Mutations in a minibinder against a bacterial WYL domain-containing protein

A tyrosine on an accessible β-strand lay at the centre of the chosen site on the target, a bacterial WYL domain-containing protein, with arginine-bearing helices on either side. All structures and effects on binding described here are computed estimates, not measurements.

Target sequence: MAVNVQMLVTDQLDLGQIRAAIRNRVKLRLVYSDQAGEASERIIWPIGVVYFEAVRLVVGWCELRQDFRHFRTDRIQQVTFLSEVYAAQTCDLLRAWREAEARKNACQVIRSVALEQEVLL

Starting binder, 91 residues: HLSEDIRVEVEGSPGGMMIVRFYDKDGNLIEETFLIRMGGQKFKVPPETTLEEFIKRFEKFIEKLKKKDPKKYEKYKLNLEDFLEHIKELQ

Here is the predicted structure of the unmutated complex.
Amino acid sequence: MAVNVQMLVTDQLDLGQIRAAIRNRVKLRLVYSDQAGEASERIIWPIGVVYFEAVRLVVGWCELRQDFRHFRTDRIQQVTFLSEVYAAQTCDLLRAWREAEARKNACQVIRSVALEQEVLL
Amino acid sequence: HLSEDIRVEVEGSPGGMMIVRFYDKDGNLIEETFLIRMGGQKFKVPPETTLEEFIKRFEKFIEKLKKKDPKKYEKYKLNLEDFLEHIKELQ
């Protein structure tokens, strides 16, 4: 019998538990509010945390959309850590996500590779 | 005593995304984190950089941003500080 672990996000999201779920390939059920404040539920396969300018995002494969989505942490109302793990390897999903993001910016994709790594942040 | 065993690698893209990968002493990936468009400044990470050295370099990056562009620093400081706090906890 599997037991779900729930995190109620009444004040602040604990990114440590999100990162652990990524490492262990744990499915999440999110209650996520849109811009109008209407909350809805979805199951995601969390694959990464993104610090994007002034917001933090959880990246995941959304089962409802059958696509990768970015979830603002300040709009996540509730996270349930499900007992079910996703079968796809996180590294494969991250590669697919990076390729999809690069395709959206196709004219500017150049990776830096060097003995000393220098990136524009 | 284990922070010297963690190694950090970065990968960048022209869109301003920096991928940060943390590896344990055995070469297993501990974590992958993404930072995007947090100041428009270059950030250098030598090969075989330890977590301790990475933290020092990131602190210098934050100070450089604060000096060069205080408005961007104020805008991004919560994320910069949160990431810094997180990676210090990996020690």

In the starting model, the binder's third strand paired with the target's strand from Val49 to Glu53, and its second helix lay over target Tyr51. The binder loop after that strand ran along the target's C-terminal tail, Gln117 to Leu121. All mutations were in the binder, and each variant was built on and compared with the best design so far.

The first variant, p.Gly12Phe/p.Glu32Arg, was predicted to leave binding about the same. The new phenylalanine in the first strand rested on target Gln117 and Val119, which glycine could scarcely do. In the third strand, position 32 gave up its salt bridge to target Arg98 and lay against target Leu94. Gain and loss may have cancelled, and the starting design was retained.

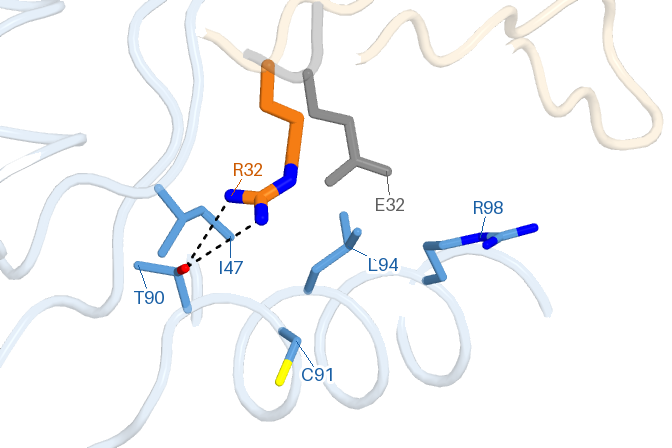
The p.Glu32Arg site near target Leu94 and Arg98, with the old side chain in gray, the new one in orange and target residues in blue. Dashes in these pictures mark polar contacts in a single prediction; only those that persist from model to model count as bonds in the text.

For p.Lys42Arg/p.Tyr76His, the predicted consequence for complex formation was a large loss. Binder Lys42, in the loop, had touched target Glu118, and Tyr76, in the second helix, had covered target Glu53 and Ala54. The variant could not be placed reliably on the target, so no new contacts were available to explain the result.

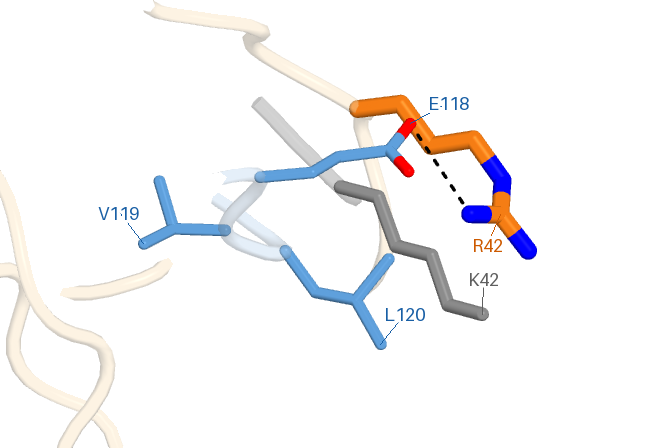
The p.Lys42Arg site with target Glu118, Val119 and Leu120.

The pair p.Leu35Val/p.Phe43Arg was computed to be roughly neutral and was not kept. The shorter valine in the third strand lost target Leu121 and only grazed Tyr51, while loop position 43 lost its backbone hydrogen bond to target Val119. The binder shifted, and new helix contacts, including a salt bridge from its Glu85 to target Arg19, may have compensated.

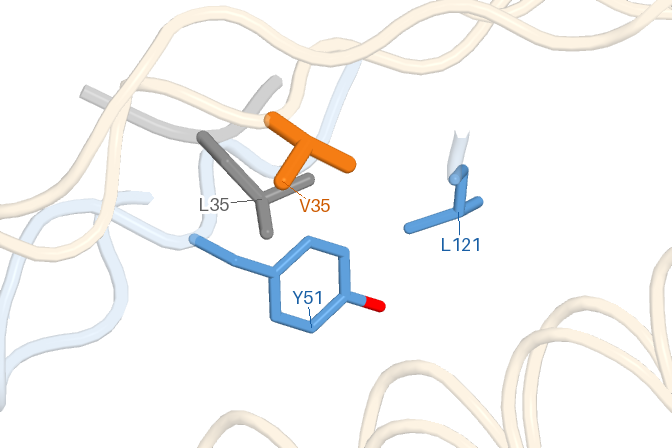
The p.Leu35Val site with target Tyr51 and Leu121.

Next came p.Glu11Gly/p.Ile36Leu, which was predicted to weaken binding. Position 11, in the first strand, hardly reached the target in either form. Leu36 preserved the backbone hydrogen bonds to target Tyr51 and Glu53 and still met Phe52, but lost Val50. Isoleucine's β-branched shape may fit better here, although glycine could also have destabilized the first strand.

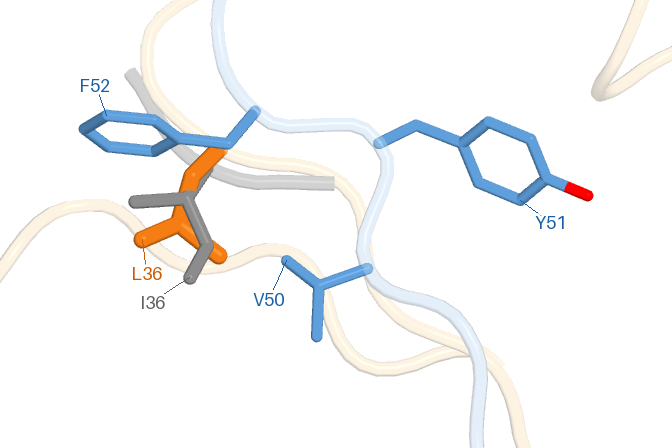
The p.Ile36Leu site with target Val50, Tyr51 and Phe52.

With p.His86Gln, the modelled effect on complex formation was a gain. Histidine in the second helix had already hydrogen-bonded to target Arg19. Glutamine kept such a bond, added another through its backbone and reached target Leu15. Salt bridges also appeared from binder Glu89 to target Arg19 and from binder Glu31 to target Arg23. A flexible, neutral amide probably suited this positively charged helix better than the ring. This became the best design so far.

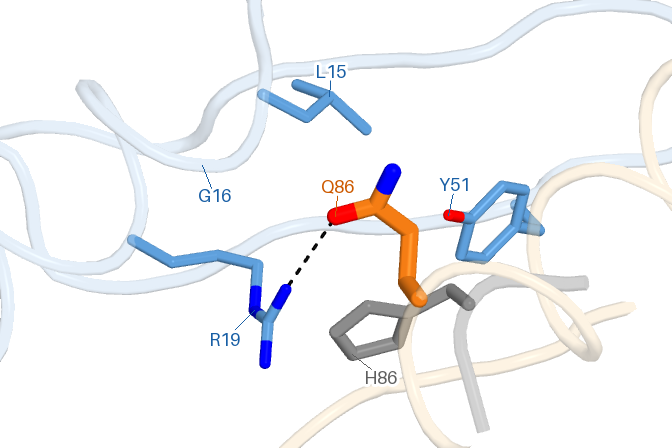
The p.His86Gln site with target Leu15, Gly16, Arg19 and Tyr51.

The combination p.Ile36Met/p.Gln41Phe was computed to be unfavorable. Methionine reproduced isoleucine's contacts with target Val50 and Phe52, and loop position 41 kept its backbone bond to target Leu121, so the local contacts did not explain the decline. Farther away, the new bridge to target Arg23 and the backbone bond of binder Gln86 disappeared.

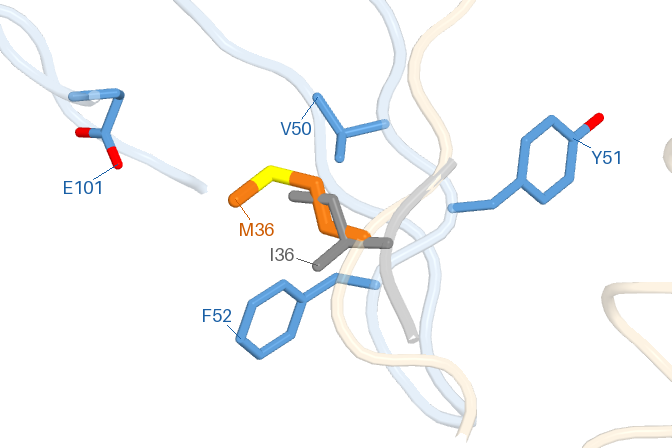
The p.Ile36Met site with target Val50, Tyr51, Phe52 and Glu101.

The variant p.Arg37Pro/p.Phe83Trp was predicted to harm binding severely, and no dependable binding arrangement emerged. Binder Arg37, just past the third strand, had lain against target Phe52 and formed a salt bridge with Glu53. Binder Phe83, in the second helix, had contacted target Tyr51. Proline may have distorted the end of the strand, or tryptophan may have crowded the tyrosine.

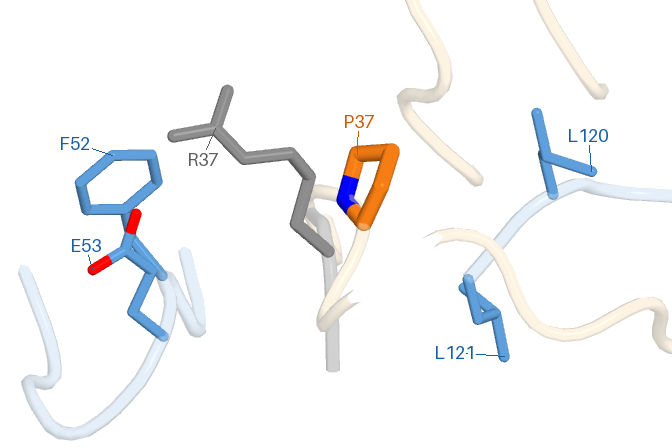
The p.Arg37Pro site with target Phe52, Glu53, Leu120 and Leu121.

For p.Val10Leu, the predicted result was a loss in complex formation. This first-strand residue kept its backbone bond to target Gln117, and the longer side chain added contact with it. However, target Arg19 lost its salt bridge to binder Glu89 and its bond to the backbone of binder Gln86. Extra contact at the tail apparently did not make up for this.

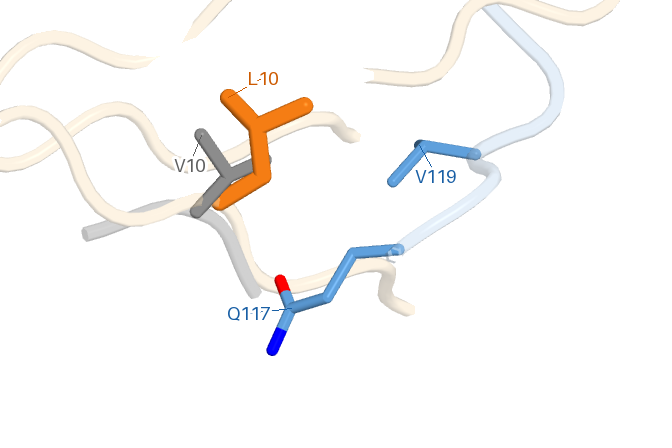
The p.Val10Leu site with target Gln117 and Val119.

Together, p.Ile19Asp/p.Tyr76Lys were computed to be strongly unfavorable. Aspartate in the binder's second strand gained a salt bridge with target Arg98, which isoleucine had only brushed. Lysine lost the tyrosine's contact with target Ala54 and scarcely met Glu53, and the same bonds to target Arg19 broke again. Aspartate is a poor strand former and may have cost more than its bridge returned, but the two mutations were not separated.

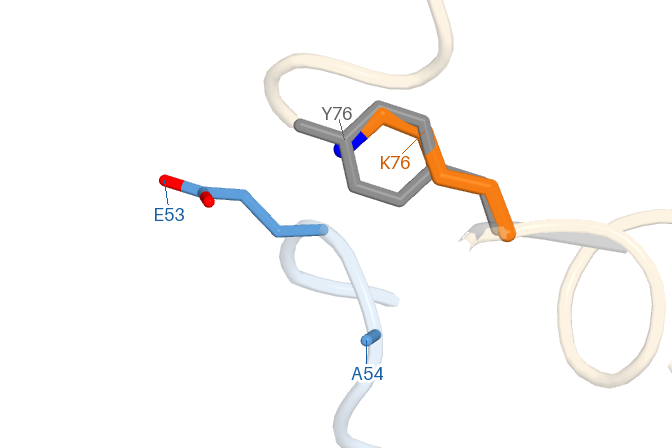
The p.Tyr76Lys site with target Glu53 and Ala54.

The loop variant p.Arg37Gly/p.Gly40Ala was predicted to strengthen binding. Glycine gave up the arginine's salt bridge to target Glu53 and its contact with Phe52, and position 40 lost its backbone bond to target Leu121. The binder shifted, releasing other tail contacts, while its Met17 reached target Trp97 and its Ile36 reached target Ile110. Relocating the flexible glycine may have let the loop settle differently against the folded domain. Both mutations were carried forward.

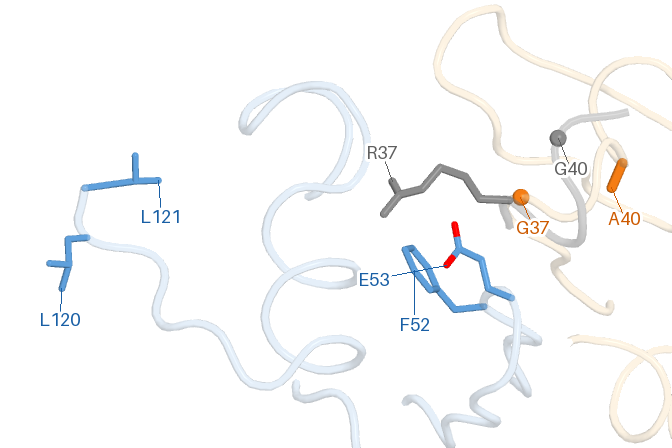
The p.Arg37Gly/p.Gly40Ala sites with target Phe52, Glu53, Leu120 and Leu121.

For p.Met17Lys/p.Phe34Thr, the computed change in complex formation was a gain. Lys17, in the second strand, left target Trp97 and only skimmed Cys107. Thr34 kept the backbone bonds to target Val49 and Tyr51 and the contact with Val50, but lacked phenylalanine's reach to Leu94 and Trp97. Binder Glu31 gained contact with target Arg23. The lost hydrophobic contacts do not explain an improvement, though threonine's preference for strands may have steadied the pairing. Both mutations entered the best design so far.

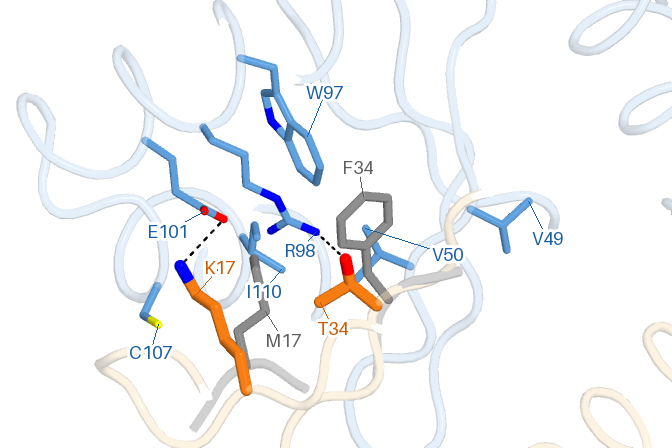
The p.Met17Lys/p.Phe34Thr sites with target Val49, Val50, Trp97, Cys107 and Ile110.

The pair p.Lys17Arg/p.Glu32Lys was modelled as highly unfavorable. Position 17 remained at the margin of the interface. Lys32 still touched target Leu94 but replaced the salt bridge to Arg98 with a like-charge approach, and binder Gln86 lost its hydrogen bonds to target Arg19. Repulsion plausibly contributed. Arginine at 32 had been tolerated in an earlier background, however, where it showed no such approach to target Arg98.

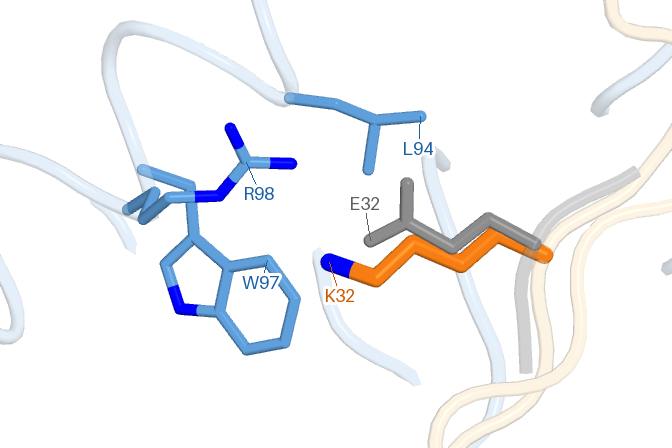
The p.Glu32Lys site with target Leu94, Trp97 and Arg98.

The mutation p.Lys75Tyr was predicted to reduce binding. The new ring in the second helix settled on target Ala54, which lysine had hardly reached. Neighbouring binder Tyr76 lost that same contact, and binder Glu31 lost its close fit against target Arg23. The ring therefore seemed to displace an existing contact instead of adding one.

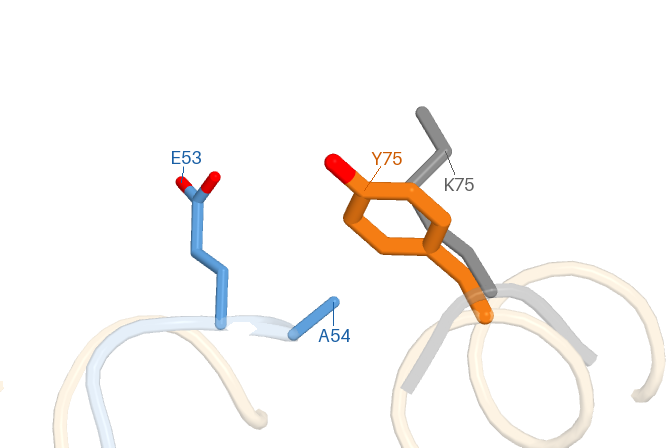
The p.Lys75Tyr site with target Glu53 and Ala54.

With p.Met38Tyr/p.Asn79Trp, the expected effect on complex formation was a large loss. Loop residue Met38 had lain against target Tyr51 and Glu53, whereas tyrosine found no stable partner. Asn79, in the second helix, had hydrogen-bonded to the backbone of target Glu53 and Val55, and tryptophan kept only contact with Tyr51. Binder Ile36 also lost its backbone bond to target Glu53, suggesting that the added bulk pried open the end of the strand pair.

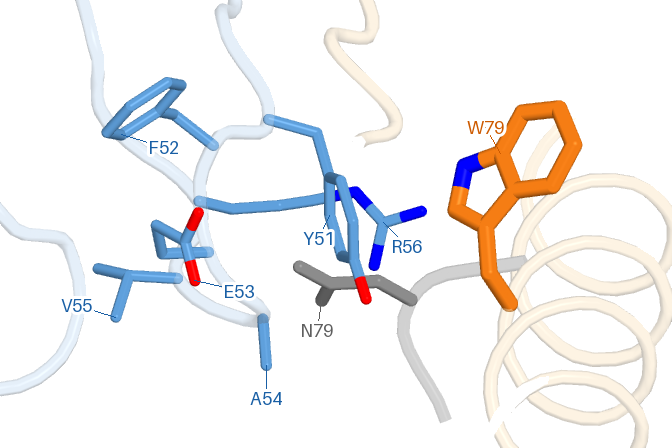
The p.Asn79Trp site with target Tyr51 through Arg56.

The combination p.Leu35Val/p.Met38Gln was computed to be very unfavorable. Valine still met target Tyr51, but glutamine held neither of methionine's contacts, and binder Gln86 lost its backbone bond to target Arg19. Because valine had been tolerated before, suspicion fell on Gln38, although that earlier variant had a different background and a shifted position.

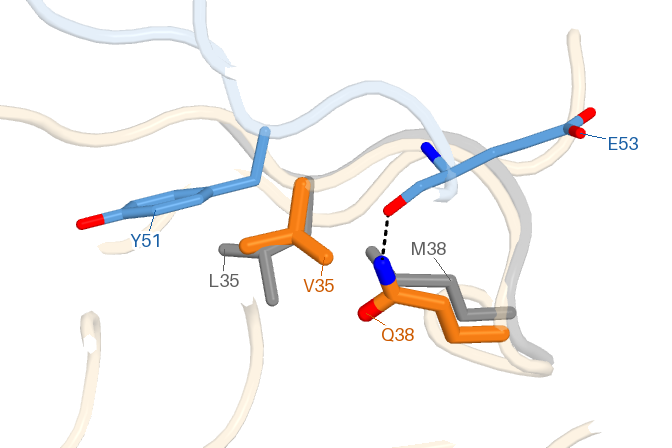
The p.Leu35Val/p.Met38Gln sites with target Tyr51 and Glu53.

Taken alone, p.Glu31Ala was predicted to impair binding. The glutamate in the third strand had formed salt bridges with target Arg19 and Arg23, and alanine reached neither. Target Arg19 gained a bridge to binder Asp82 but lost its hydrogen bonds to binder Gln86. The glutamate thus appeared both to complement the arginines' charge and to position one of them for the binder's helix.

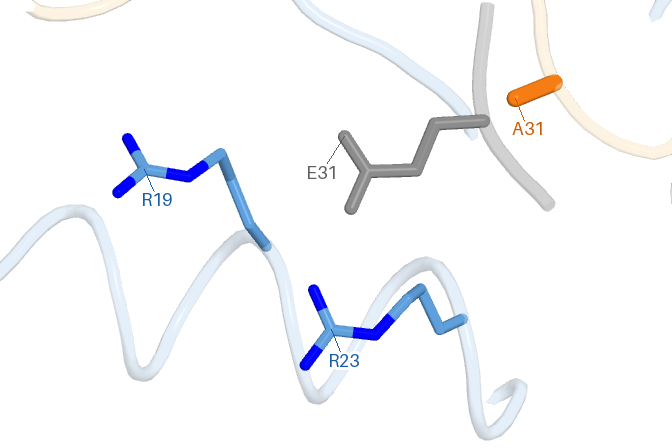
The p.Glu31Ala site with target Arg19 and Arg23.

For p.Leu35Pro, the predicted outcome was a large loss in complex formation, with no trustworthy placement of the binder. Leucine had rested on target Tyr51, between the residues that supplied the backbone pairing. Proline lacks an amide hydrogen and restricts the backbone, so it probably disrupted the strand itself.

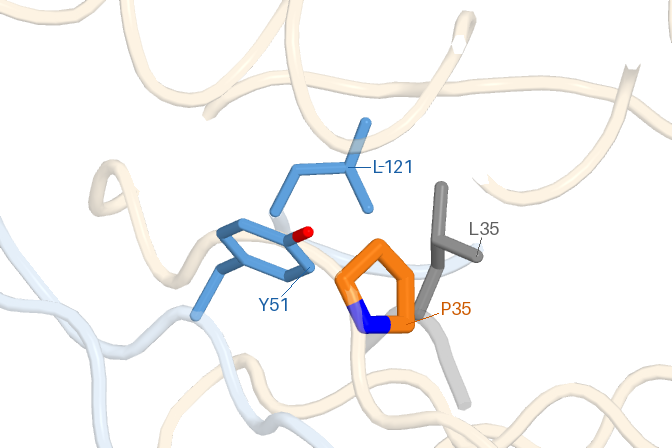
The p.Leu35Pro site with target Tyr51 and Leu121.

The pair p.Met38Arg/p.Tyr76Arg was computed to have little effect and was not adopted. Arg38 lost target Tyr51 and only grazed Glu53. Arg76 gave up target Ala54 but formed a salt bridge with Glu53, which binder Lys75 now also touched. That bridge, which lysine at 76 had not made, may have offset the lost contacts.

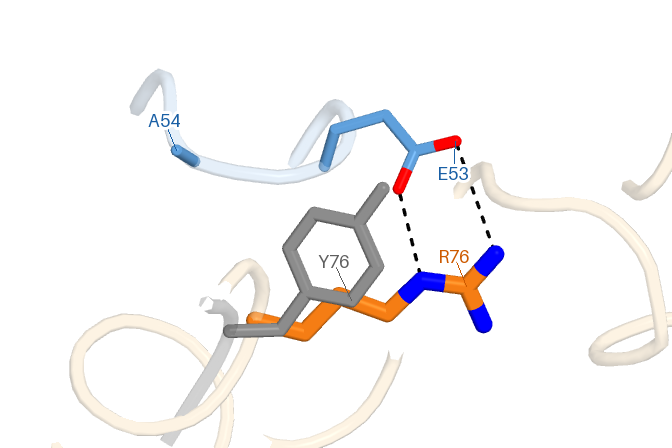
The p.Tyr76Arg site with target Glu53 and Ala54.

The variant p.Leu35Trp/p.Asn79Arg was predicted to weaken binding greatly. Both new side chains touched target Tyr51, and arginine kept the bond to the backbone of target Glu53, but it lost the bond to Val55 and the contact with Ala54. Binder Met38, Tyr76 and Phe83 also lost contacts with Glu53, Ala54 and Tyr51, respectively, on the target. The larger residues probably overfilled the space around the tyrosine.

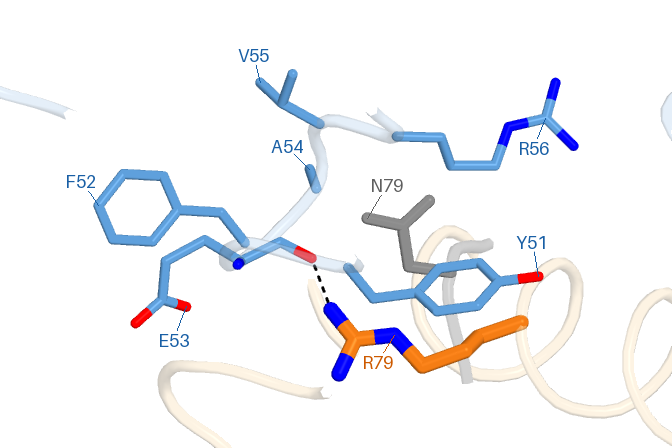
The p.Asn79Arg site with target Tyr51 through Arg56.

The best design overall carried p.Met17Lys/p.Phe34Thr/p.Arg37Gly/p.Gly40Ala/p.His86Gln. It was predicted to bind far better than the starting design, and its interface was modelled with confidence.

Final binder: HLSEDIRVEVEGSPGGKMIVRFYDKDGNLIEETTLIGMGAQKFKVPPETTLEEFIKRFEKFIEKLKKKDPKKYEKYKLNLEDFLEQIKELQ

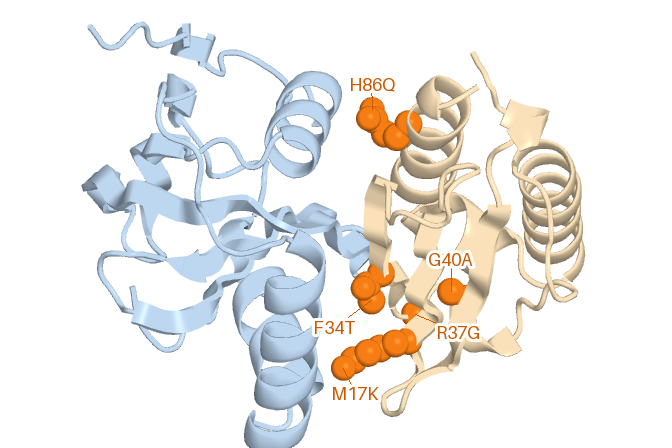
The final complex, with the target in pale blue, the binder in pale orange and side chains that differ from the start as orange spheres.

On this target, the predictions favored a binder strand whose positions 34 and 36 paired with the backbone of target Val49, Tyr51 and Glu53. Threonine sufficed at 34, and isoleucine at 36 filled the surface formed by target Val50, Phe52 and Ile110. Target Tyr51 was best enclosed by the binder's hydrophobic Leu35, Met38 and Phe83, together with hydrogen-bonding Asp82, which also bridged to target Arg56. A compact asparagine at 79 bonded to the backbone of the adjacent target turn, and position 76 could serve that turn with tyrosine or, alongside Arg38, with arginine.

The target's arginines favored acidic or neutral polar partners: binder Glu31 for Arg19 and Arg23, Gln86 and Glu89 for Arg19, and Glu32 for Arg98. The best-supported choices were glutamate at 31 and glutamine at 86, each isolated by a single mutation. Contacts with the target's tail proved dispensable in the models, and the binder loop did well with Gly37 and Ala40. The predictions argued against proline in the pairing strand and, less firmly because the mutations came in pairs, against proline just after it, bulky residues crowding target Tyr51 and a positive charge close to target Arg98.